Interviewer: A phenylalanine stands out among the charged side chains at this site on inosine/xanthosine triphosphatase from Aliicoccus persicus.

The target, possibly one domain of the enzyme, is: MKIIVGSKNEHKVNAVRQAAKEFFTDFEVMGIKTSSGVSEKPIGDDETLTGAMNRAQAVRQTHPDATYTIGLESGFNTVLGETYISNWCTITNKNGTVEKVAGIQFKKPDESGPTGFIGVVSGDALTRQDIIAQLVRDAFILMRSKEYDEN

The starting minibinder is: SEEEEARDEVIREVAEDMAEELRRRGATLSPEQLAEVVEAARRAYEVILEVEGVELLTKEQFDYAAGDASSPGGDRAGETMEDVLDEILAQQ

Folding the sequences together gives this model.
């Protein structure tokens, strides 16, 4: 089983590996470089999700035999006049099924810290890998639900 | 200005880290390639500075933010720097 992430960022790759352990025993996770096709700092869910979709689709095009392809993108939202950090995941399977999942959204702190913005707001109870792994876990759950219905 | 000099010092430190990583991967850097590394470090610094909303970014703050998978600016800054490393390695 091959799971390919549209990023070489080790926190994203490790988060996908962490999430996949909950569902599979014989799998490999690798990251490849992709372009998001959106701004360096996506603003709004449409742009952020578009980035995640573009990454997952780019992986599918170059690795059509991957069991799953995954795109992950972070962005900004304005909620009640304040800046929030958002995260989106797109996951695809070999049959052309696509699932799109939002992760934790939280108010952007003034500065980041050793475990990222999430470390600051959570008092180091959560890491950046933790929140991305939870997002990917939910993406697997929703994808597997669709795959069950496909049979 | 003092702020510009402080920024340039952090950018130089980031560029030195990138150059060291390239040499660890077996690269020999020309003066032109070193200039590309410095420019990549500057771009990464500026993106993270804007995201952090501060006037000056310390090396420690840069290292925390760079490559942060949950940070819209940090993740892309990390990708931009890695793209430059890949390009220089391909030129070897």
């Amino acid at each position: 089983m091959k799971i390919i992430v549209g990023s070489k960022n080790e926190h994203k790759v490790n988060a996908v590996r962490q999430a996949a352990k909950e569902f599979f025993t014989d799998f490999e996770v690798m990251g490849i470089k992709t372009s998001s096709g959106v701004s360096e700092k996506p603003i709004g869910d449409d742009e952020t999700l578009t980035g995640a979709m573009n990454r997952a689709q780019a992986v599918r095009q170059t690795h059509p035999d991957a069991t799953y392809t995954i795109g992950l993108e972070s962005g900004f939202n304005t909620v009640l006049g304040e800046t929030y950090i958002s995260n989106w995941c797109t996951i695809t399977n070999k049959n052309g099924t696509v699932e799109k999942v939002a992760g934790i959204q939280f108010k952007k702190p003034d500065e980041s810290g050793p475990t990222g913005f999430i470390g600051v707001v959570s008092g180091d109870a959560l890491t950046r890998q933790d929140i991305i792994a939870q997002l990917v876990r939910d993406a697997f759950i929703l994808m597997r639900s669709k795959e069950y219905d496909e049979n | 200005s003092e702020e510009e000099e402080a920024r340039d010092e952090v950018i130089r430190e980031v560029a030195e880290d990138m150059a060291e990583e390239l040499r660890r991967r077996g690269a020999t850097l020309s003066p032109e390639q070193l200039a590309e590394v410095v420019e990549a470090a500057r771009r990464a610094y500026e993106v993270i500075l804007e995201v952090e909303g501060v006037e000056l970014l310390t090396k420690e703050q840069f290292d925390y933010a760079a490559g942060d998978a949950s940070s819209p600016g940090g993740d892309r800054a990390g990708e931009t720097m890695e793209d430059v490393l890949d390009e220089i390695l391909a030129q070897q």

What touches that ring?

Designer: That is target F117, met by binder V51 and E52 from helix 2 and S71 from the loop leading into helix 4. Helix 4 supplies much of the polar contact. Every structure and outcome here is computed, with no experimental confirmation. Mutations are always in the binder, and each mutant is compared with the working design, the best so far.

Interviewer: Which way does binding move with Y64->N/P72->S?

Designer: Downward, in the prediction. Y64 in helix 3 lies against target G113 and P114, and P72 in helix 4 against target S74, G75, F76 and I85. The mutant binds in a different pose, with N64 against target E10 and S72 making no lasting contact. Losing nonpolar surface probably hurts, though either mutation could be responsible.

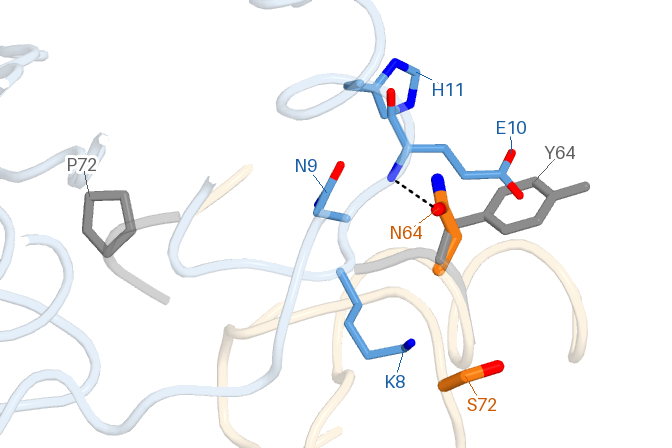
Y64->N/P72->S near target N9, E10 and H11, with the old binder overlaid on the new pose, old side chains gray, new ones orange and target residues blue. Throughout, dashed lines are the polar contacts of just the one model drawn; only those that persist from model to model count as bonds in the text.

Interviewer: Is D68->E/D75->V likely to gain or lose affinity?

Designer: Likely to lose a great deal, and no reliable pose emerges. Binder D68, in the loop, forms a salt bridge with target R128, while D75 in helix 4 hydrogen-bonds to target N9 and pairs with K12. Glutamate may overreach, and valine cannot make those polar contacts.

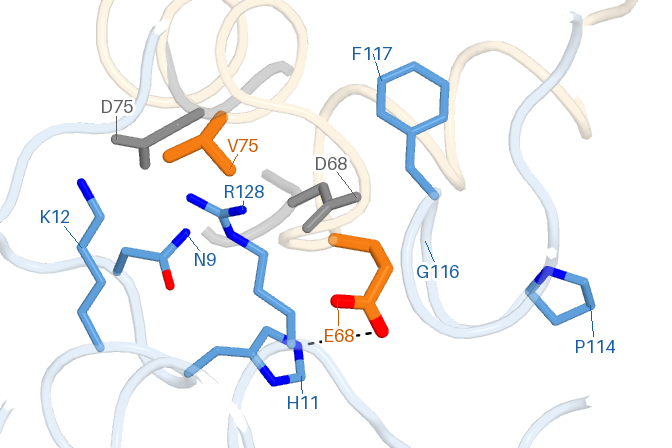
D68->E/D75->V with target N9, K12 and R128.

Interviewer: Would D75->G alone loosen the hold?

Designer: Yes, severely, according to the model, which cannot place the binder with confidence. Glycine removes the carboxylate serving target N9 and K12, and may also destabilize the helix.

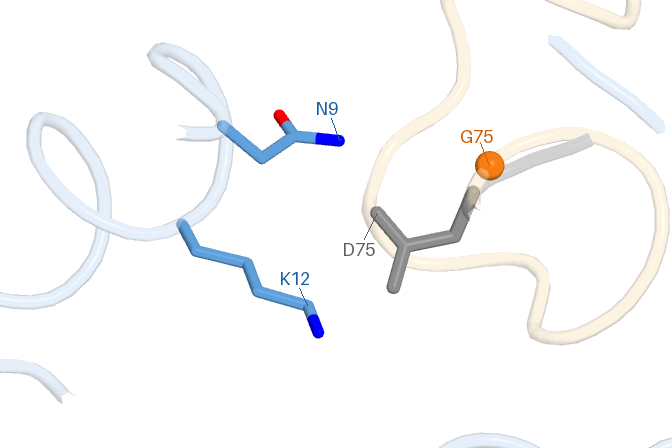
D75->G overlaid on the earlier pose, beside target N9 and K12.

Interviewer: What does R76->N do to binding?

Designer: The prediction shows no real change, so we keep R76. From helix 4, it hydrogen-bonds to target S36 and the backbone of V38 and S39, and pairs with E73, but sits near the positive R55. N76 instead hydrogen-bonds to target R55, E73 and the E40 backbone, and binder T80 gains a bond to E40. New bonds and less repulsion plausibly offset the losses.

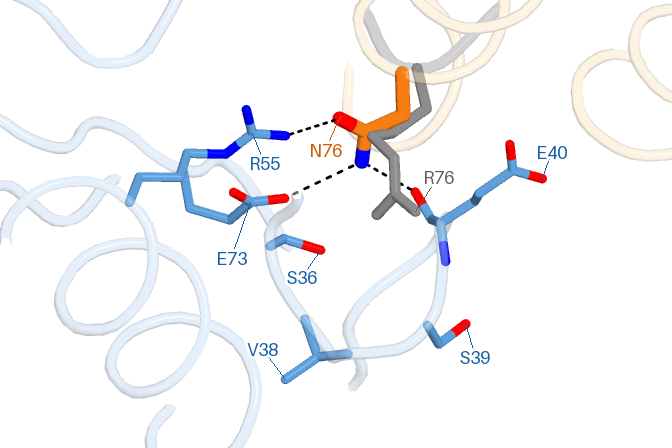
R76->N among target S36, S39, E40, R55 and E73.

Interviewer: How does affinity fare with S71->F/R76->T?

Designer: It is expected to fall sharply, with no dependable pose. Binder S71 rests against target F117, where a ring may not fit, and threonine may be too short for the polar contacts that arginine or asparagine makes. Their shares can't be separated.

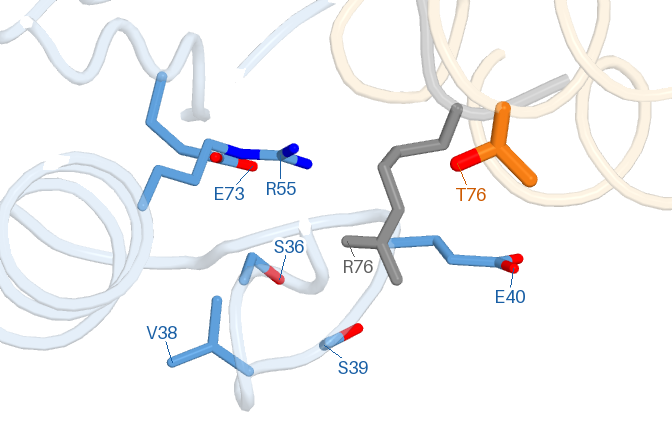
R76->T with target S36, E40, R55 and E73.

Interviewer: Does S70->K/G73->E tighten or loosen the grip?

Designer: It loosens it greatly in the prediction, leaving the pose uncertain. Binder S70, in the loop, only grazes target residues including R128 and I131, and G73 in helix 4 just brushes E40 and K41. Long, charged side chains may find no room there.

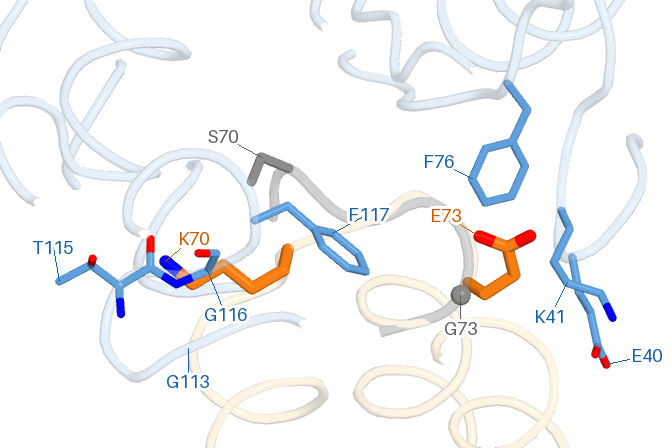
S70->K/G73->E overlaid on the earlier pose, near target E40, K41, F76 and F117.

Interviewer: Which direction for G73->E/D83->N?

Designer: Steeply downward, as computed, again without a trustworthy pose. Asparagine removes the charge that binder D83, in helix 4, pairs with target K33. G73->E is shared with the previous mutant, making it a suspect, though it is never seen alone.

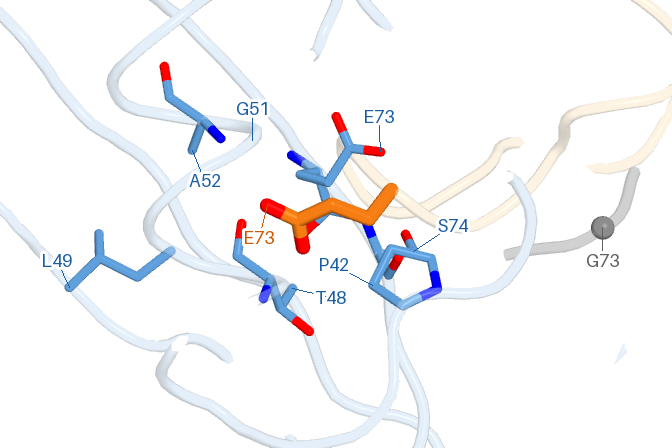
G73->E overlaid on the earlier pose, near target P42, E73 and S74.

Interviewer: Does Y64->F gain or lose affinity?

Designer: It is predicted to gain, and becomes the working design. The ring still lies on target G113 and P114, and the residue's backbone adds a hydrogen bond to target R128. Dropping the hydroxyl may let the ring settle better against this loop.

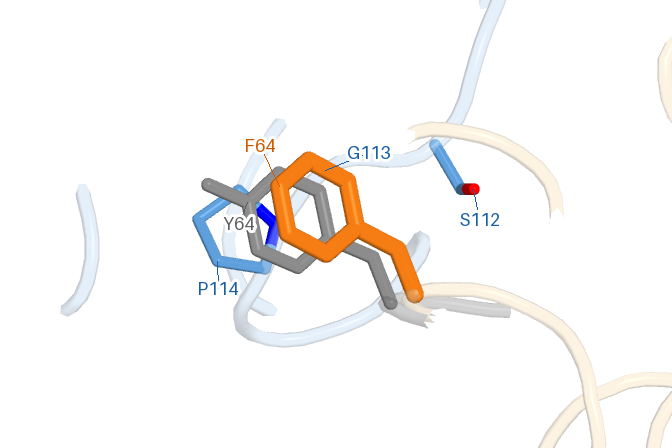
Y64->F beside target S112, G113 and P114.

Interviewer: Would A65->F loosen the hold?

Designer: Yes, the modelled hold is far weaker. A65 in helix 3 hardly reaches target S112. Phenylalanine does press against it, but the pose shifts. Binder V51 loses target K108 and F117, and E52 loses its bond to the S112 backbone, although D75 gains a salt bridge with target R128. The bulk seems to pry helix 2 away.

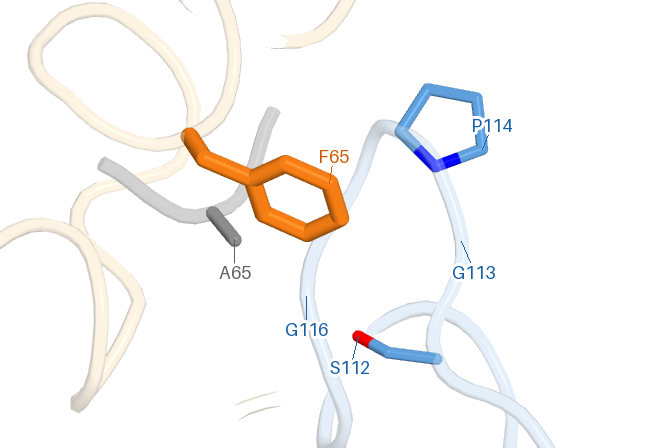
A65->F with target S112, G113, P114 and G116.

Interviewer: Where does S70->V take binding?

Designer: Far downward in the prediction, with no convincing pose. In the working design, S70 sits against target R128. Valine is only modestly larger, so the missing hydroxyl may be the problem, though no recorded hydrogen bond explains it.

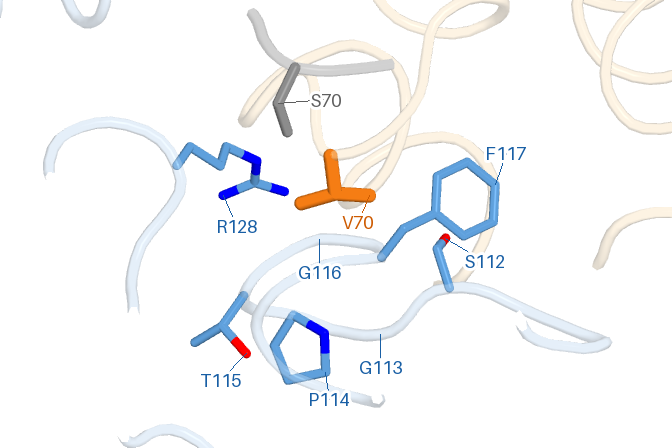
S70->V overlaid on the earlier pose, near target G116, F117 and R128.

Interviewer: Is affinity gained or lost with A65->T/D68->N?

Designer: Lost, the model suggests. T65 has no persistent contact, and neutral N68 leaves target R128 to hydrogen-bond with H11. Binder D75 picks up R128, but E50 loses its salt bridge to target K41 and nears the like-charged E40, while V51 loses K108 and F117. Either mutation might drive this rearrangement.

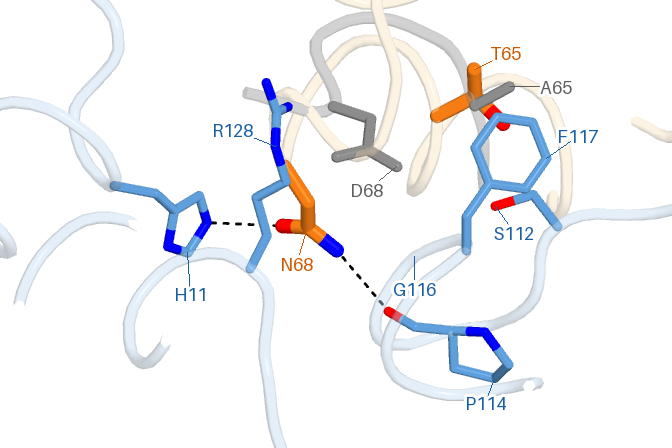
A65->T/D68->N with target H11, S112 and R128.

Interviewer: What happens to the grip with V54->I/P72->L?

Designer: It is predicted to slacken drastically, and the pose becomes unreliable. Binder V54, in the loop after helix 2, touches target E111, and P72 lies on the strand carrying S74, G75 and F76. Both replacements stay nonpolar, so shape or the loss of proline's rigidity may matter.

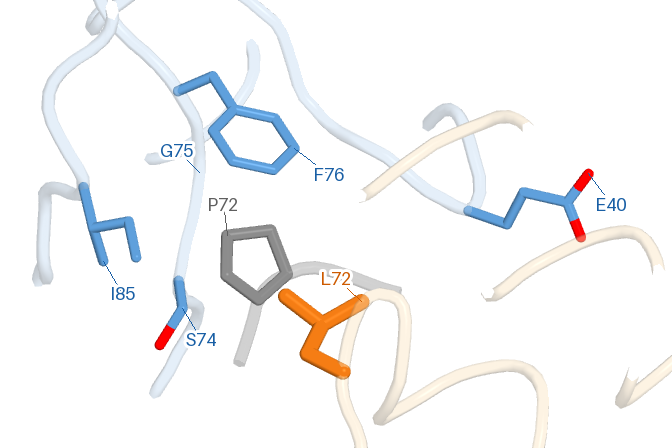
P72->L overlaid on the earlier pose, by target S74, G75, F76 and I85.

Interviewer: Which way does E52->D/S70->T move binding?

Designer: Upward, as predicted, so both mutations join Y64->F in the working design. T70 keeps target R128 and also reaches I131 and I132. D52 retains target F117 and its backbone bond to K108, but gives up the bonds to S112. Nearby, binder V51 gains target E40 while losing K108 and F117, V54 takes up F117, E50 loses its K41 salt bridge, and E55 approaches the like-charged E111.

Threonine is about valine's size but keeps a hydroxyl, so it may add nonpolar contact while preserving what serine offers. Still, neither mutation can take the credit alone.

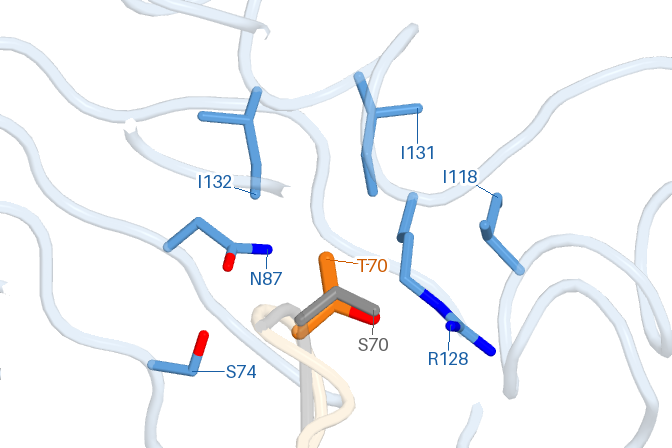
S70->T with target R128, I131 and I132.

Interviewer: Should V47->K/D52->M gain or lose affinity?

Designer: It is expected to lose heavily, with no credible pose. V47 in helix 2 rests on target E40, so lysine might seem a good charge partner, and methionine might seem suited to target F117. Perhaps these longer chains fit poorly, but the contacts don't settle it.

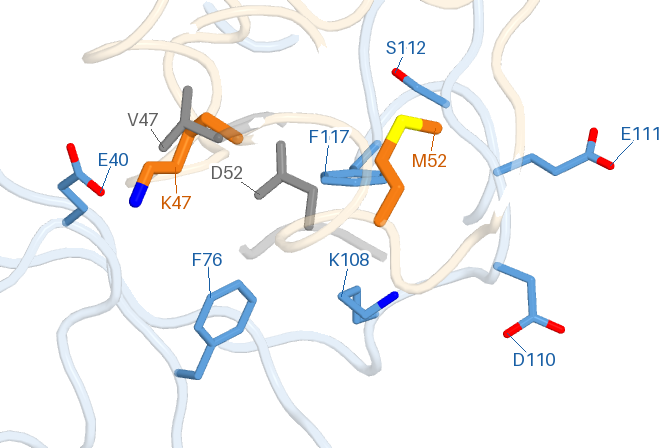
V47->K/D52->M overlaid on the earlier pose, near target E40, K108 and F117.

Interviewer: Would F64->M/D75->S loosen the hold?

Designer: Yes, by a wide predicted margin. F64 now covers target S112, G113 and P114, and D75 holds N9 and K12, yet neither replacement keeps a stable contact. The binder loop also suffers: G67 loses target N9, D68 its R128 salt bridge, and A69 loses H11. This fits a need for aspartate at 75, though the missing ring may contribute.

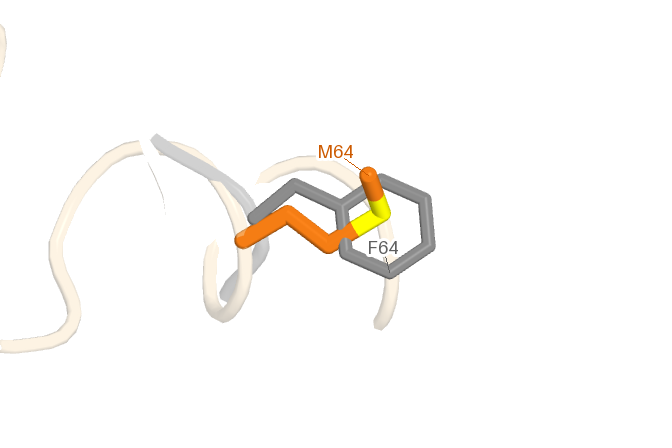
F64->M with the old binder overlaid on the new pose and no target residue close enough to draw.

Interviewer: What direction does V51->M give?

Designer: Strongly downward, in the model. V51 in helix 2 nestles against target E40, K41 and F76, and methionine keeps only K41 and F76. Binder V54 loses target E111 and F64 loses S112. R76 gains a bond to the target E40 backbone and E55 escapes E111, evidently too little compensation. The longer chain probably disturbs how the binder seats.

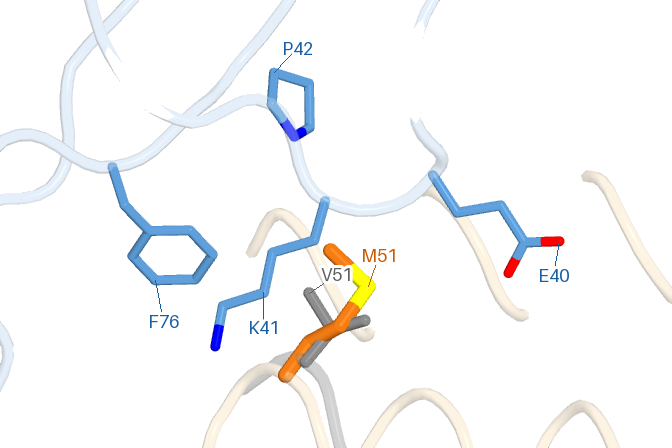
V51->M with target E40, K41, P42 and F76.

Interviewer: And does A65->G/D68->E gain or lose affinity?

Designer: The prediction is a large loss, with a shifted pose. G65 loses alanine's slight touch on target S112. D68 pairs with target R128 and bonds to the F117 backbone, whereas E68 merely skims H11. Binder V54 also loses target E111 and F117. Keeping the charge seems insufficient without aspartate's reach, though glycine could also unsettle helix 3.

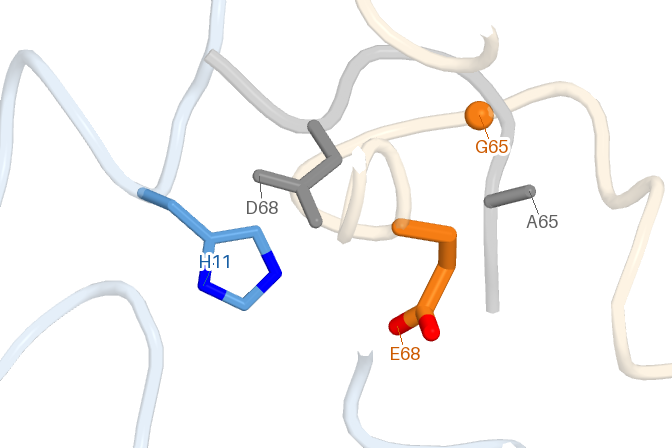
A65->G/D68->E beside target H11, with the old binder overlaid on the new pose.

Interviewer: Which design comes out best overall?

Designer: The one carrying E52->D/Y64->F/S70->T, predicted to bind far better than the start, with a confidently modelled interface.

Its sequence is: SEEEEARDEVIREVAEDMAEELRRRGATLSPEQLAEVVEAARRAYEVILEVDGVELLTKEQFDFAAGDATSPGGDRAGETMEDVLDEILAQQ

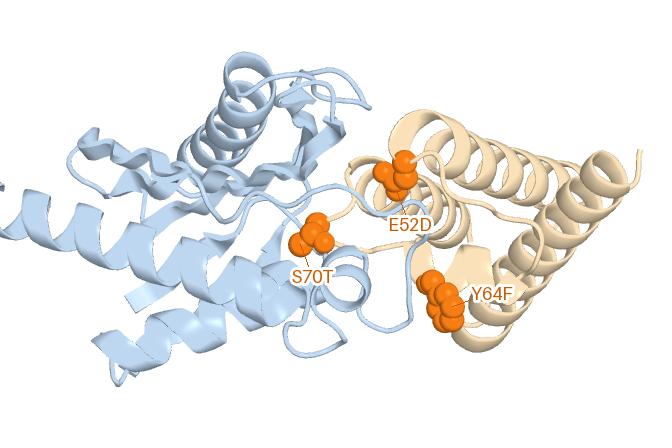
The final complex, with the target pale blue, the binder pale orange and side chains that differ from the start as orange spheres.

Interviewer: So what does this target want from a binder?

Designer: The predictions favor short acidic side chains facing its basic residues: binder D75 for target N9 and K12, and D68 for R128, although 68 only changes alongside other mutations. Binder E79 pairs with target R55, and D83 and D86 with K33. Position 76 accepts arginine or asparagine for its polar surroundings.

They also favor closely fitted packing: phenylalanine at binder 64 on target S112 to P114, valine at 51 by E40, K41 and F76, and proline at 72 on the strand. Binder D52, V54 and S71 surround target F117. Position 70 seems to want a small side chain with a hydroxyl, with threonine reaching target I131 and I132.

They argue against stripping the carboxylate from 75, methionine at 51, a bulky ring at 65 and valine at 70. On evidence from paired mutations only, they also discourage lengthening D68 and replacing P72 or G73.